Student: Which surface does this nanobody cover on its target, a bacterial dinitrogenase iron-molybdenum cofactor biosynthesis domain-containing protein?

Target: MLVAVASAGSDVCTEQATLAGFMCYTVERGIIVRCRNYSSPIAPGESWVCVLTSLGVDTLLVHALDQAVRSQIERQGIDVVEGFCGSIERAVQAYLSALMHGCDDDYPELAAV

Starting nanobody: EVQLVESGGGLVQAGGSLRLSCAASGSIFRPVVMRWYRQAPGKQRELVASITSKGRIEYVDSVKGRFTISRDNAENTLYLQMNSLKPEDTAVYYCWDVRFDGGPHEYWGQGTQVTVSS

Co-folded model of the target and the binder:
Amino acid sequence: MLVAVASAGSDVCTEQATLAGFMCYTVERGIIVRCRNYSSPIAPGESWVCVLTSLGVDTLLVHALDQAVRSQIERQGIDVVEGFCGSIERAVQAYLSALMHGCDDDYPELAAV
Amino acid sequence: EVQLVESGGGLVQAGGSLRLSCAASGSIFRPVVMRWYRQAPGKQRELVASITSKGRIEYVDSVKGRFTISRDNAENTLYLQMNSLKPEDTAVYYCWDVRFDGGPHEYWGQGTQVTVSS
Repeated sequence: MLVAVASAGSDVCTEQATLAGFMCYTVERGIIVRCRNYSSPIAPGESWVCVLTSLGVDTLLVHALDQAVRSQIERQGIDVVEGFCGSIERAVQAYLSALMHGCDDDYPELAAV
Repeated sequence: EVQLVESGGGLVQAGGSLRLSCAASGSIFRPVVMRWYRQAPGKQRELVASITSKGRIEYVDSVKGRFTISRDNAENTLYLQMNSLKPEDTAVYYCWDVRFDGGPHEYWGQGTQVTVSS
């Protein structure tokens, strides 16, 4: 599974104008096994959907996207998950934790799942 | 504030079927994972079924082949189709999800009673 984060430096991009690229994480069995930064800005004539499709992205983590852009990406079979901000590394870890365990140790009855 | 509301519970004879629904309101962000939990009297709450935003589905062994979890992202609604119900399935069923708004937040429904008579 390839998880991409829309990045602005080491943080999740919150404004499209500050997009620096995509940080891509290869995840196997809930474990990050590779990380690669694609730091090129989106070129004229290239859309988010084209770049993400060419990279083979399965899931995109973002702060928010215009609905038209989100729909274009989702039509290619890419899952778009919104509501992330702050550190890219923490965002990815929190996303993977939510998939496997729900929230962290603050909810003890979920920790045994 | 996100609120989860379950419906569709009730009393049913063994071998019968029920369909539970969970409607969410109060958030612009879709959940990353959605689950059904259940709690029988005097027992700990247990996972029944899980579905992710990507569509990955898991079931506890005791319900495999009888229960089906599904969702409708457009309506932000989670479903549990329960077939071939057994008295052991008697419990309060809870809807749960996780979504992000800066960081992860868990939300629980208040539960719906399912009672299966022999």

Tutor: It covers a largely nonpolar helical patch at A94, Y95, A98 and L99, the neighbouring loop at G83 and F84, and an acidic border of E74, D79 and E82. Numbering is sequential along each chain, with no antibody scheme. Structures and outcomes alike are computed, with binding changes judged by a prediction model's interface score rather than by experiment.

Student: What does D101→E do in the binder's CDR3?

Tutor: The score is essentially level. Either acid only grazes target G83, so the extra methylene seems to find nothing useful. The starting design remains the incumbent, the best so far, which each mutant is built on and compared with.

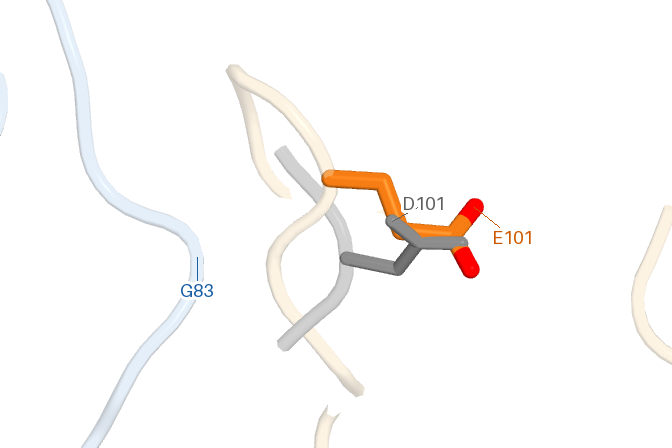
D101→E beside target G83, with the old side chain gray, the new one orange and target residues blue, as in all the close-ups. Dashes in these pictures mark polar contacts in a single prediction; the description keeps to bonds found in a majority of the models.

Student: And G102→D, next door?

Tutor: The modelled interaction gets weaker. Binder G102 makes a backbone-to-backbone hydrogen bond with target G83, whereas the mutant has no reliable placement. A side chain may hinder that close approach of main chains.

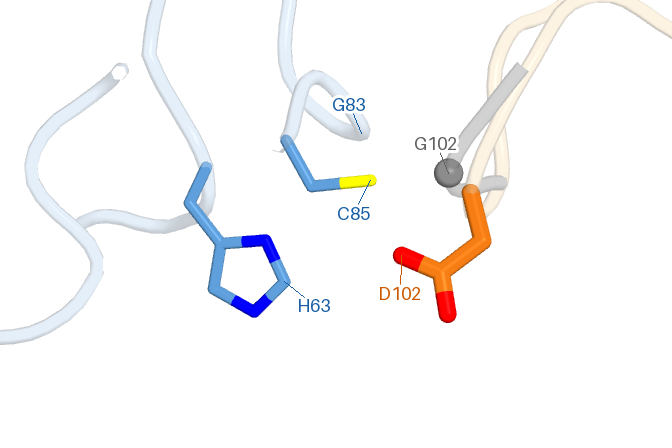
G102→D with target H63, G83 and C85.

Student: What about R30→K + S53→R, in CDR1 and CDR2?

Tutor: That mutant is inferior by the score. Binder R30 forms a salt bridge with target E74 and leans on R70 despite their like charges, while binder S53 hydrogen-bonds to target D79. Lysine has less reach and arginine is far bulkier than serine, but the new pose is uncertain and neither mutation can be singled out.

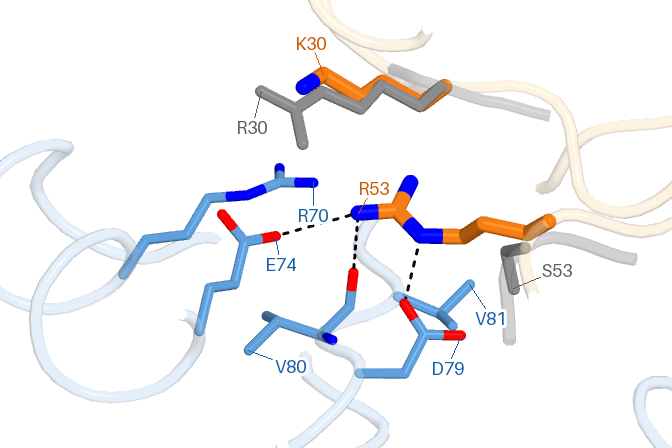
R30→K + S53→R with target R70, E74, D79 and V81.

Student: How does F29→Q + V98→A fare?

Tutor: The modelled interaction gets much weaker, with no dependable pose. In CDR1, F29 rests against target E82 and G83; in CDR3, V98 just brushes target A98. Both mutations remove nonpolar surface, so either or both could be responsible.

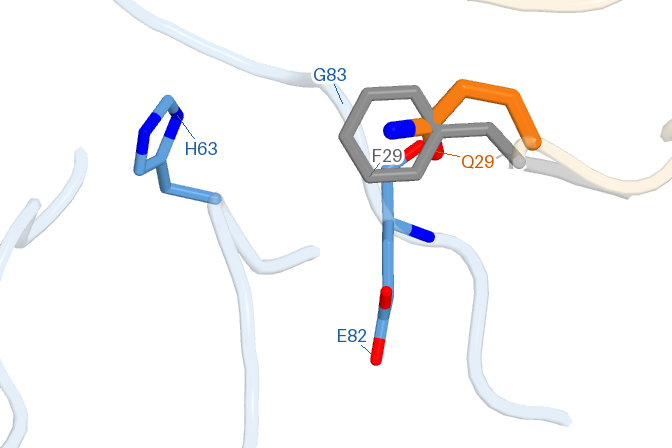
F29→Q with target H63, E82 and G83.

Student: Suppose CDR3 takes F100→L.

Tutor: It is far inferior by the score. The binder's ring nestles among target G83, F84, A94, Y95 and A98, and with leucine the model cannot settle on an arrangement. Hydrophobicity alone seems insufficient; the site probably suits a broad, flat side chain.

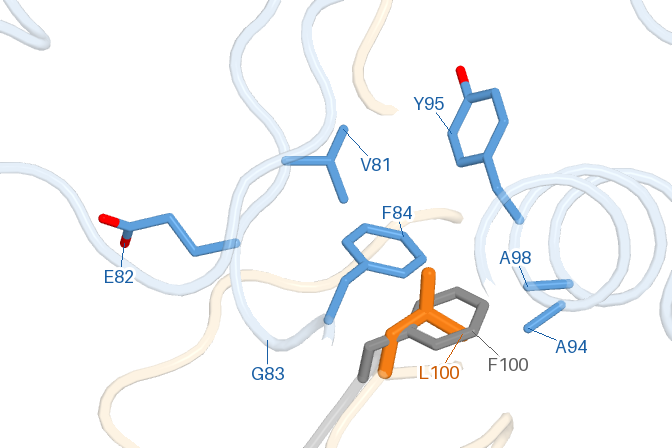
F100→L with target G83, F84, A94, Y95 and A98.

Student: And F100→L + P104→A together?

Tutor: Again the modelled interaction is much weaker. Besides the ring, this removes the CDR3 proline lying against target A94, and the pose is unreliable. Since leucine alone already causes a large drop, we learn little about the proline.

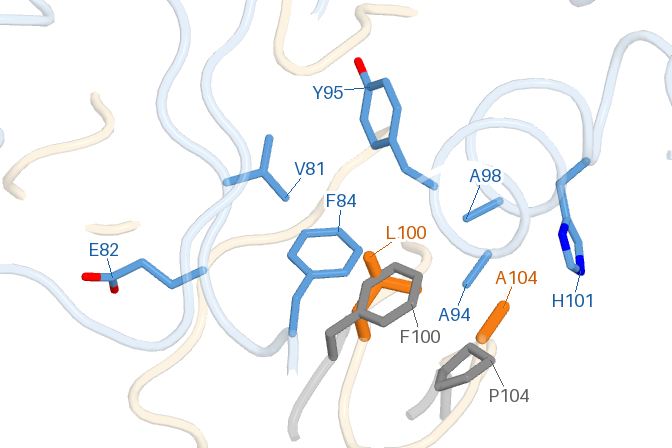
F100→L + P104→A with target F84, A94, Y95 and A98.

Student: What happens with R35→G in CDR1?

Tutor: The score hardly moves. The arginine only skims target A98, L99, H101 and G102, and glycine makes no consistent contact. That long side chain apparently contributes little in this pose, and the incumbent keeps it.

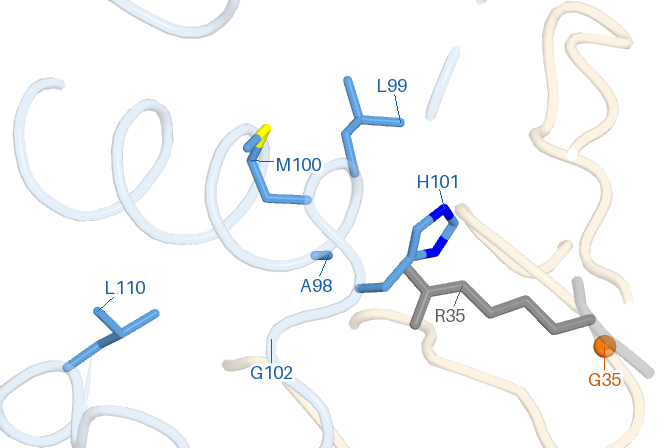
R35→G with target A98, L99, H101 and G102.

Student: How about F100→H + D101→Y?

Tutor: By the score, this is greatly inferior, and its placement is uncertain. A smaller, polar ring replaces the phenylalanine in the nonpolar patch, and a bulky tyrosine replaces an acid that grazes target G83. I suspect the histidine, given leucine's result, but the pair doesn't isolate it.

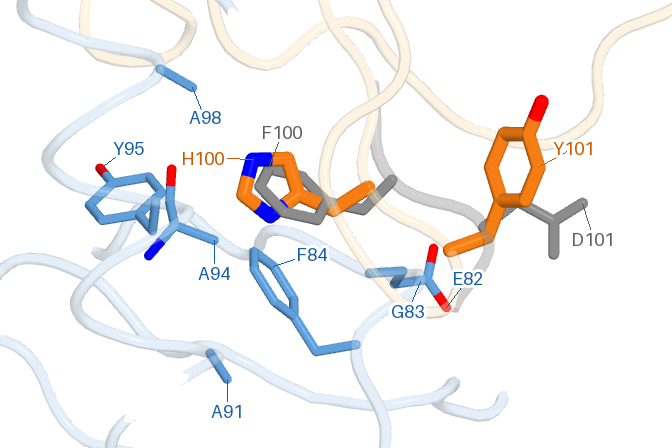
F100→H + D101→Y laid onto the earlier design's pose, with target G83, F84, A94 and Y95.

Student: What does G102→R give?

Tutor: A weaker modelled interaction. The backbone bond to target G83 gives way to an unsettled pose. Both charges now cost something here, which suggests that glycine's small size or backbone freedom is what matters.

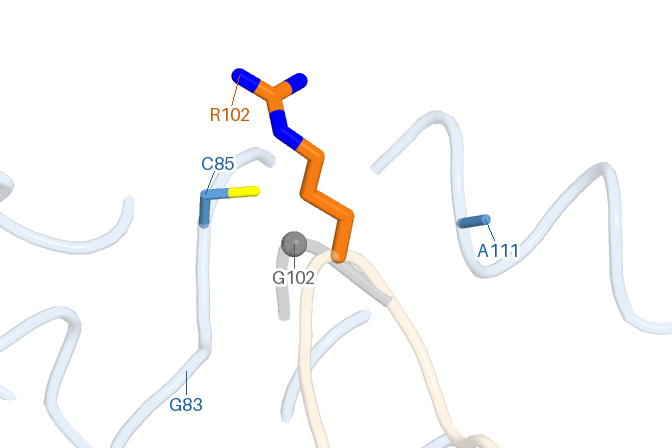
G102→R with target G83, C85 and A111.

Student: What about T52→I in CDR2?

Tutor: It ties with the incumbent, near enough. Threonine and isoleucine both rest against target L99, and the extra hydrocarbon brings no new partner. T52 stays.

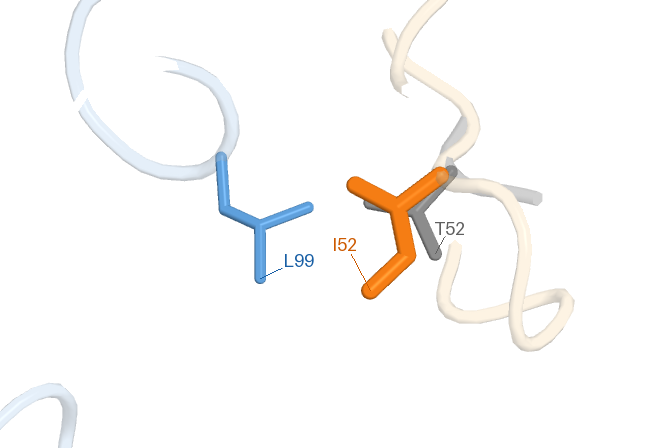
T52→I with target L99.

Student: And K54→G, in the same loop?

Tutor: The modelled interaction gets stronger. Lysine hydrogen-bonds to the backbone of target D58 and lies against D79; glycine instead bonds to D79 through its own backbone. The pose shifts, and binder P104 loses its packing against target A94. Removing the side chain may let CDR2 sit more comfortably against the strand. This mutant becomes the incumbent.

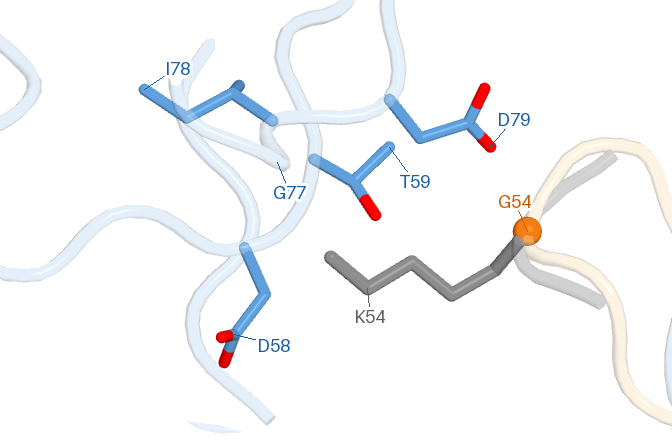
K54→G with target D58, I78 and D79.

Student: On that background, what does V98→D + D101→T do?

Tutor: It is far inferior by the score, with no trustworthy pose. The old residues only brush target A98 and G83, respectively. Putting a charge beside a nonpolar helix face could be costly, though the threonine's share is unknown.

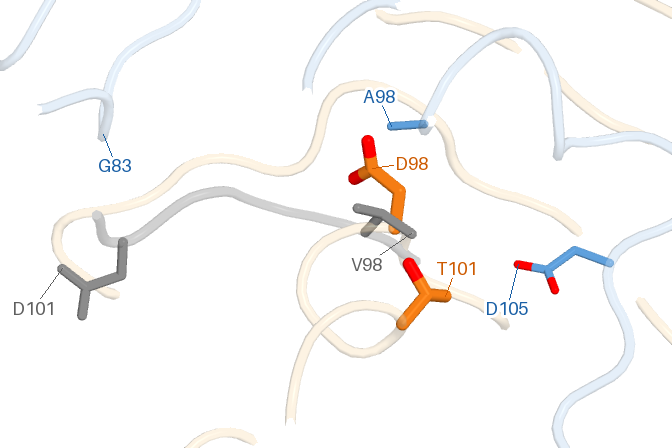
V98→D + D101→T laid onto the earlier design's pose, with target G83, A98 and D105.

Student: What of E58→N + V98→I?

Tutor: This one is superior by the score. In CDR2, E58 scarcely reaches target C103, whereas asparagine lies against target E109. Binder I98 turns a glancing touch on target A98 into real packing, and as the pose shifts, binder V33 settles against target L99. Less negative charge near E109 and better nonpolar filling are both plausible causes. The two mutations go into the incumbent together.

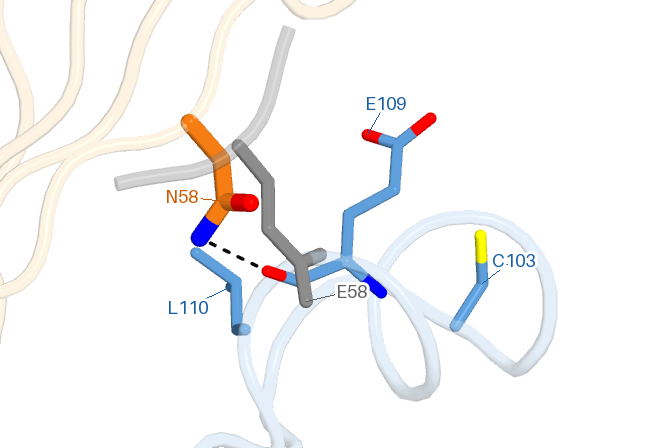
E58→N with target C103, E109 and L110.

Student: How does F100→W compare?

Tutor: The modelled interaction weakens greatly. Phenylalanine's fit between the target's G83 loop and Y95 helix is replaced by an uncertain pose. Tryptophan is aromatic but larger, so, taken with leucine's result, the site appears selective for both size and shape.

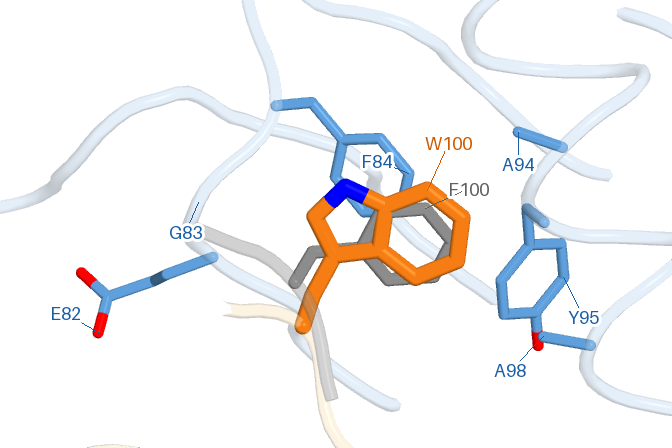
F100→W with target G83, F84, A94, Y95 and A98.

Student: And H105→R in CDR3?

Tutor: There is no real change in the score. Neither side chain holds a lasting contact with the target. Binder E106 newly touches target H101, without apparent benefit, so H105 is retained.

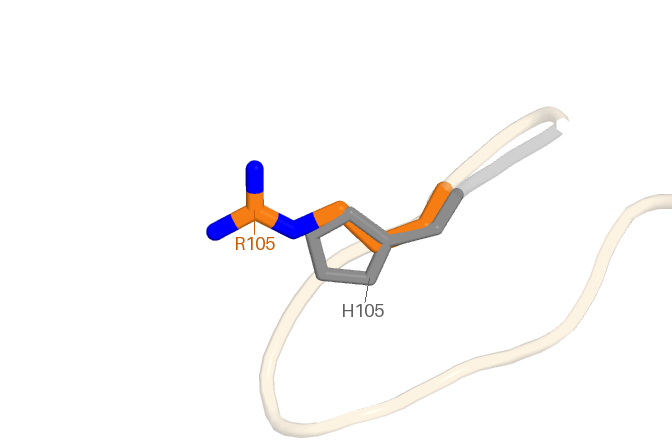
H105→R, with no target residue close enough to be drawn.

Student: What happens with G54→D?

Tutor: The modelled interaction becomes much weaker. Glycine's backbone bond to target D79 disappears, and aspartate only grazes target M1 and D79, perhaps repelled by the latter. In the shifted pose, binder V33 and S50 gain contacts with target G102, and binder R35 with target H101, but these don't compensate.

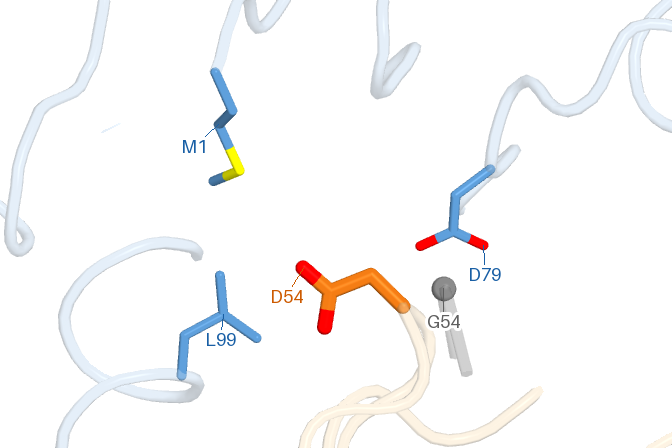
G54→D with target M1, D79 and L99.

Student: What about V33→P in CDR1?

Tutor: The score puts it far below the incumbent. Valine sits against target L99, while the proline mutant cannot be placed with confidence. Proline restricts the backbone and lacks an amide hydrogen, so it may distort the binder as well as that contact.

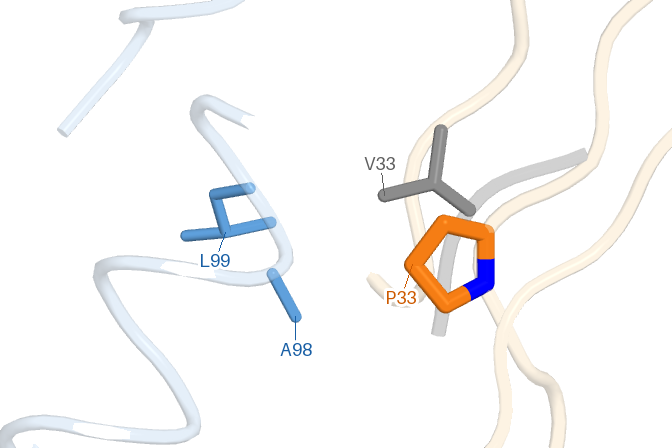
V33→P laid onto the earlier design's pose, with target A98 and L99.

Student: And R56→S in CDR2?

Tutor: The modelled interaction is about as strong as before. Arginine just reaches target A112 and serine has no regular partner, so this position looks peripheral. The incumbent keeps R56.

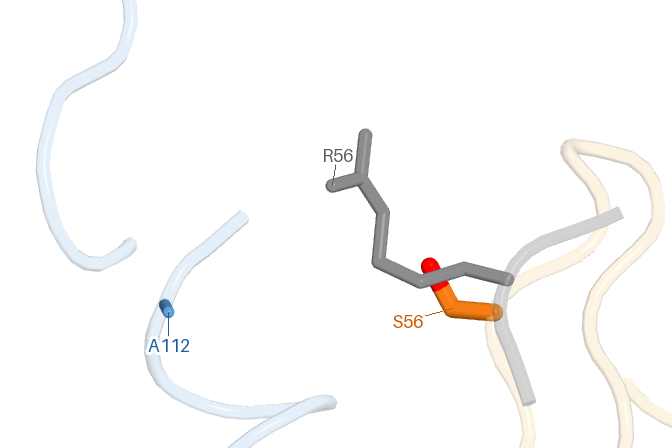
R56→S with target A112.

Student: What does N58→V do?

Tutor: The modelled interaction gets stronger. Asparagine lies against target E109, and valine against both E109 and L110, a natural partner for a nonpolar side chain. Binder R35 also gains L110, while framework L47 packs against target Y107 and forms a backbone hydrogen bond with it. Valine may help this end of the target settle onto the nanobody, and it is carried forward.

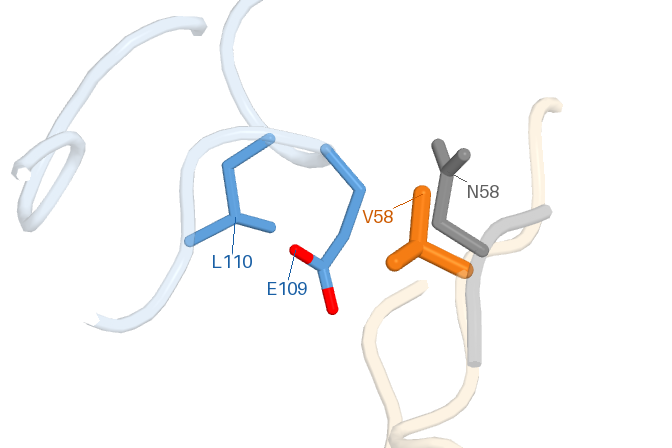
N58→V with target E109 and L110.

Student: Which design is best overall?

Tutor: That last mutant, which differs from the start by K54→G + E58→V + V98→I. It is far superior to the start by the score, and its interface is predicted with confidence.

Final nanobody: EVQLVESGGGLVQAGGSLRLSCAASGSIFRPVVMRWYRQAPGKQRELVASITSGGRIVYVDSVKGRFTISRDNAENTLYLQMNSLKPEDTAVYYCWDIRFDGGPHEYWGQGTQVTVSS

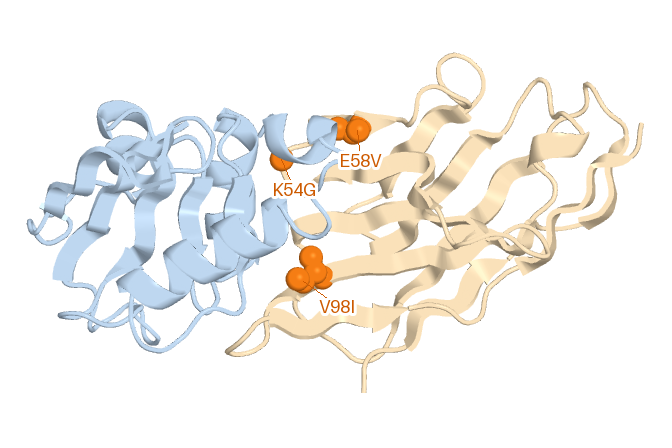
The whole final complex, with the target pale blue, the binder pale orange and side chains that differ from the start as orange spheres.

Student: So what does this target want from a binder?

Tutor: The predictions favor phenylalanine at binder 100, set among target G83, F84, A94, Y95 and A98. They favor glycine at 102 and 54, where the backbone bonds to target G83 and D79. Medium-sized nonpolar side chains suit the rest: V33 against target L99, V58 against E109 and L110, and probably I98 against A98, though it is only tested in a pair.

Binder F29, R30 and S53 hold the acidic border and seem worth keeping, with the same caveat. In the final model, binder R35, W96 and E106 also meet target H101, and framework L47 and V60 meet Y107.

The predictions argue against leucine or tryptophan at binder 100, charged side chains at 102, aspartate at 54, proline at 33, and possibly a charge at 98. The single mutations tried at 35, 52, 56, 101 and 105 make little difference to the score in the designs that carry them.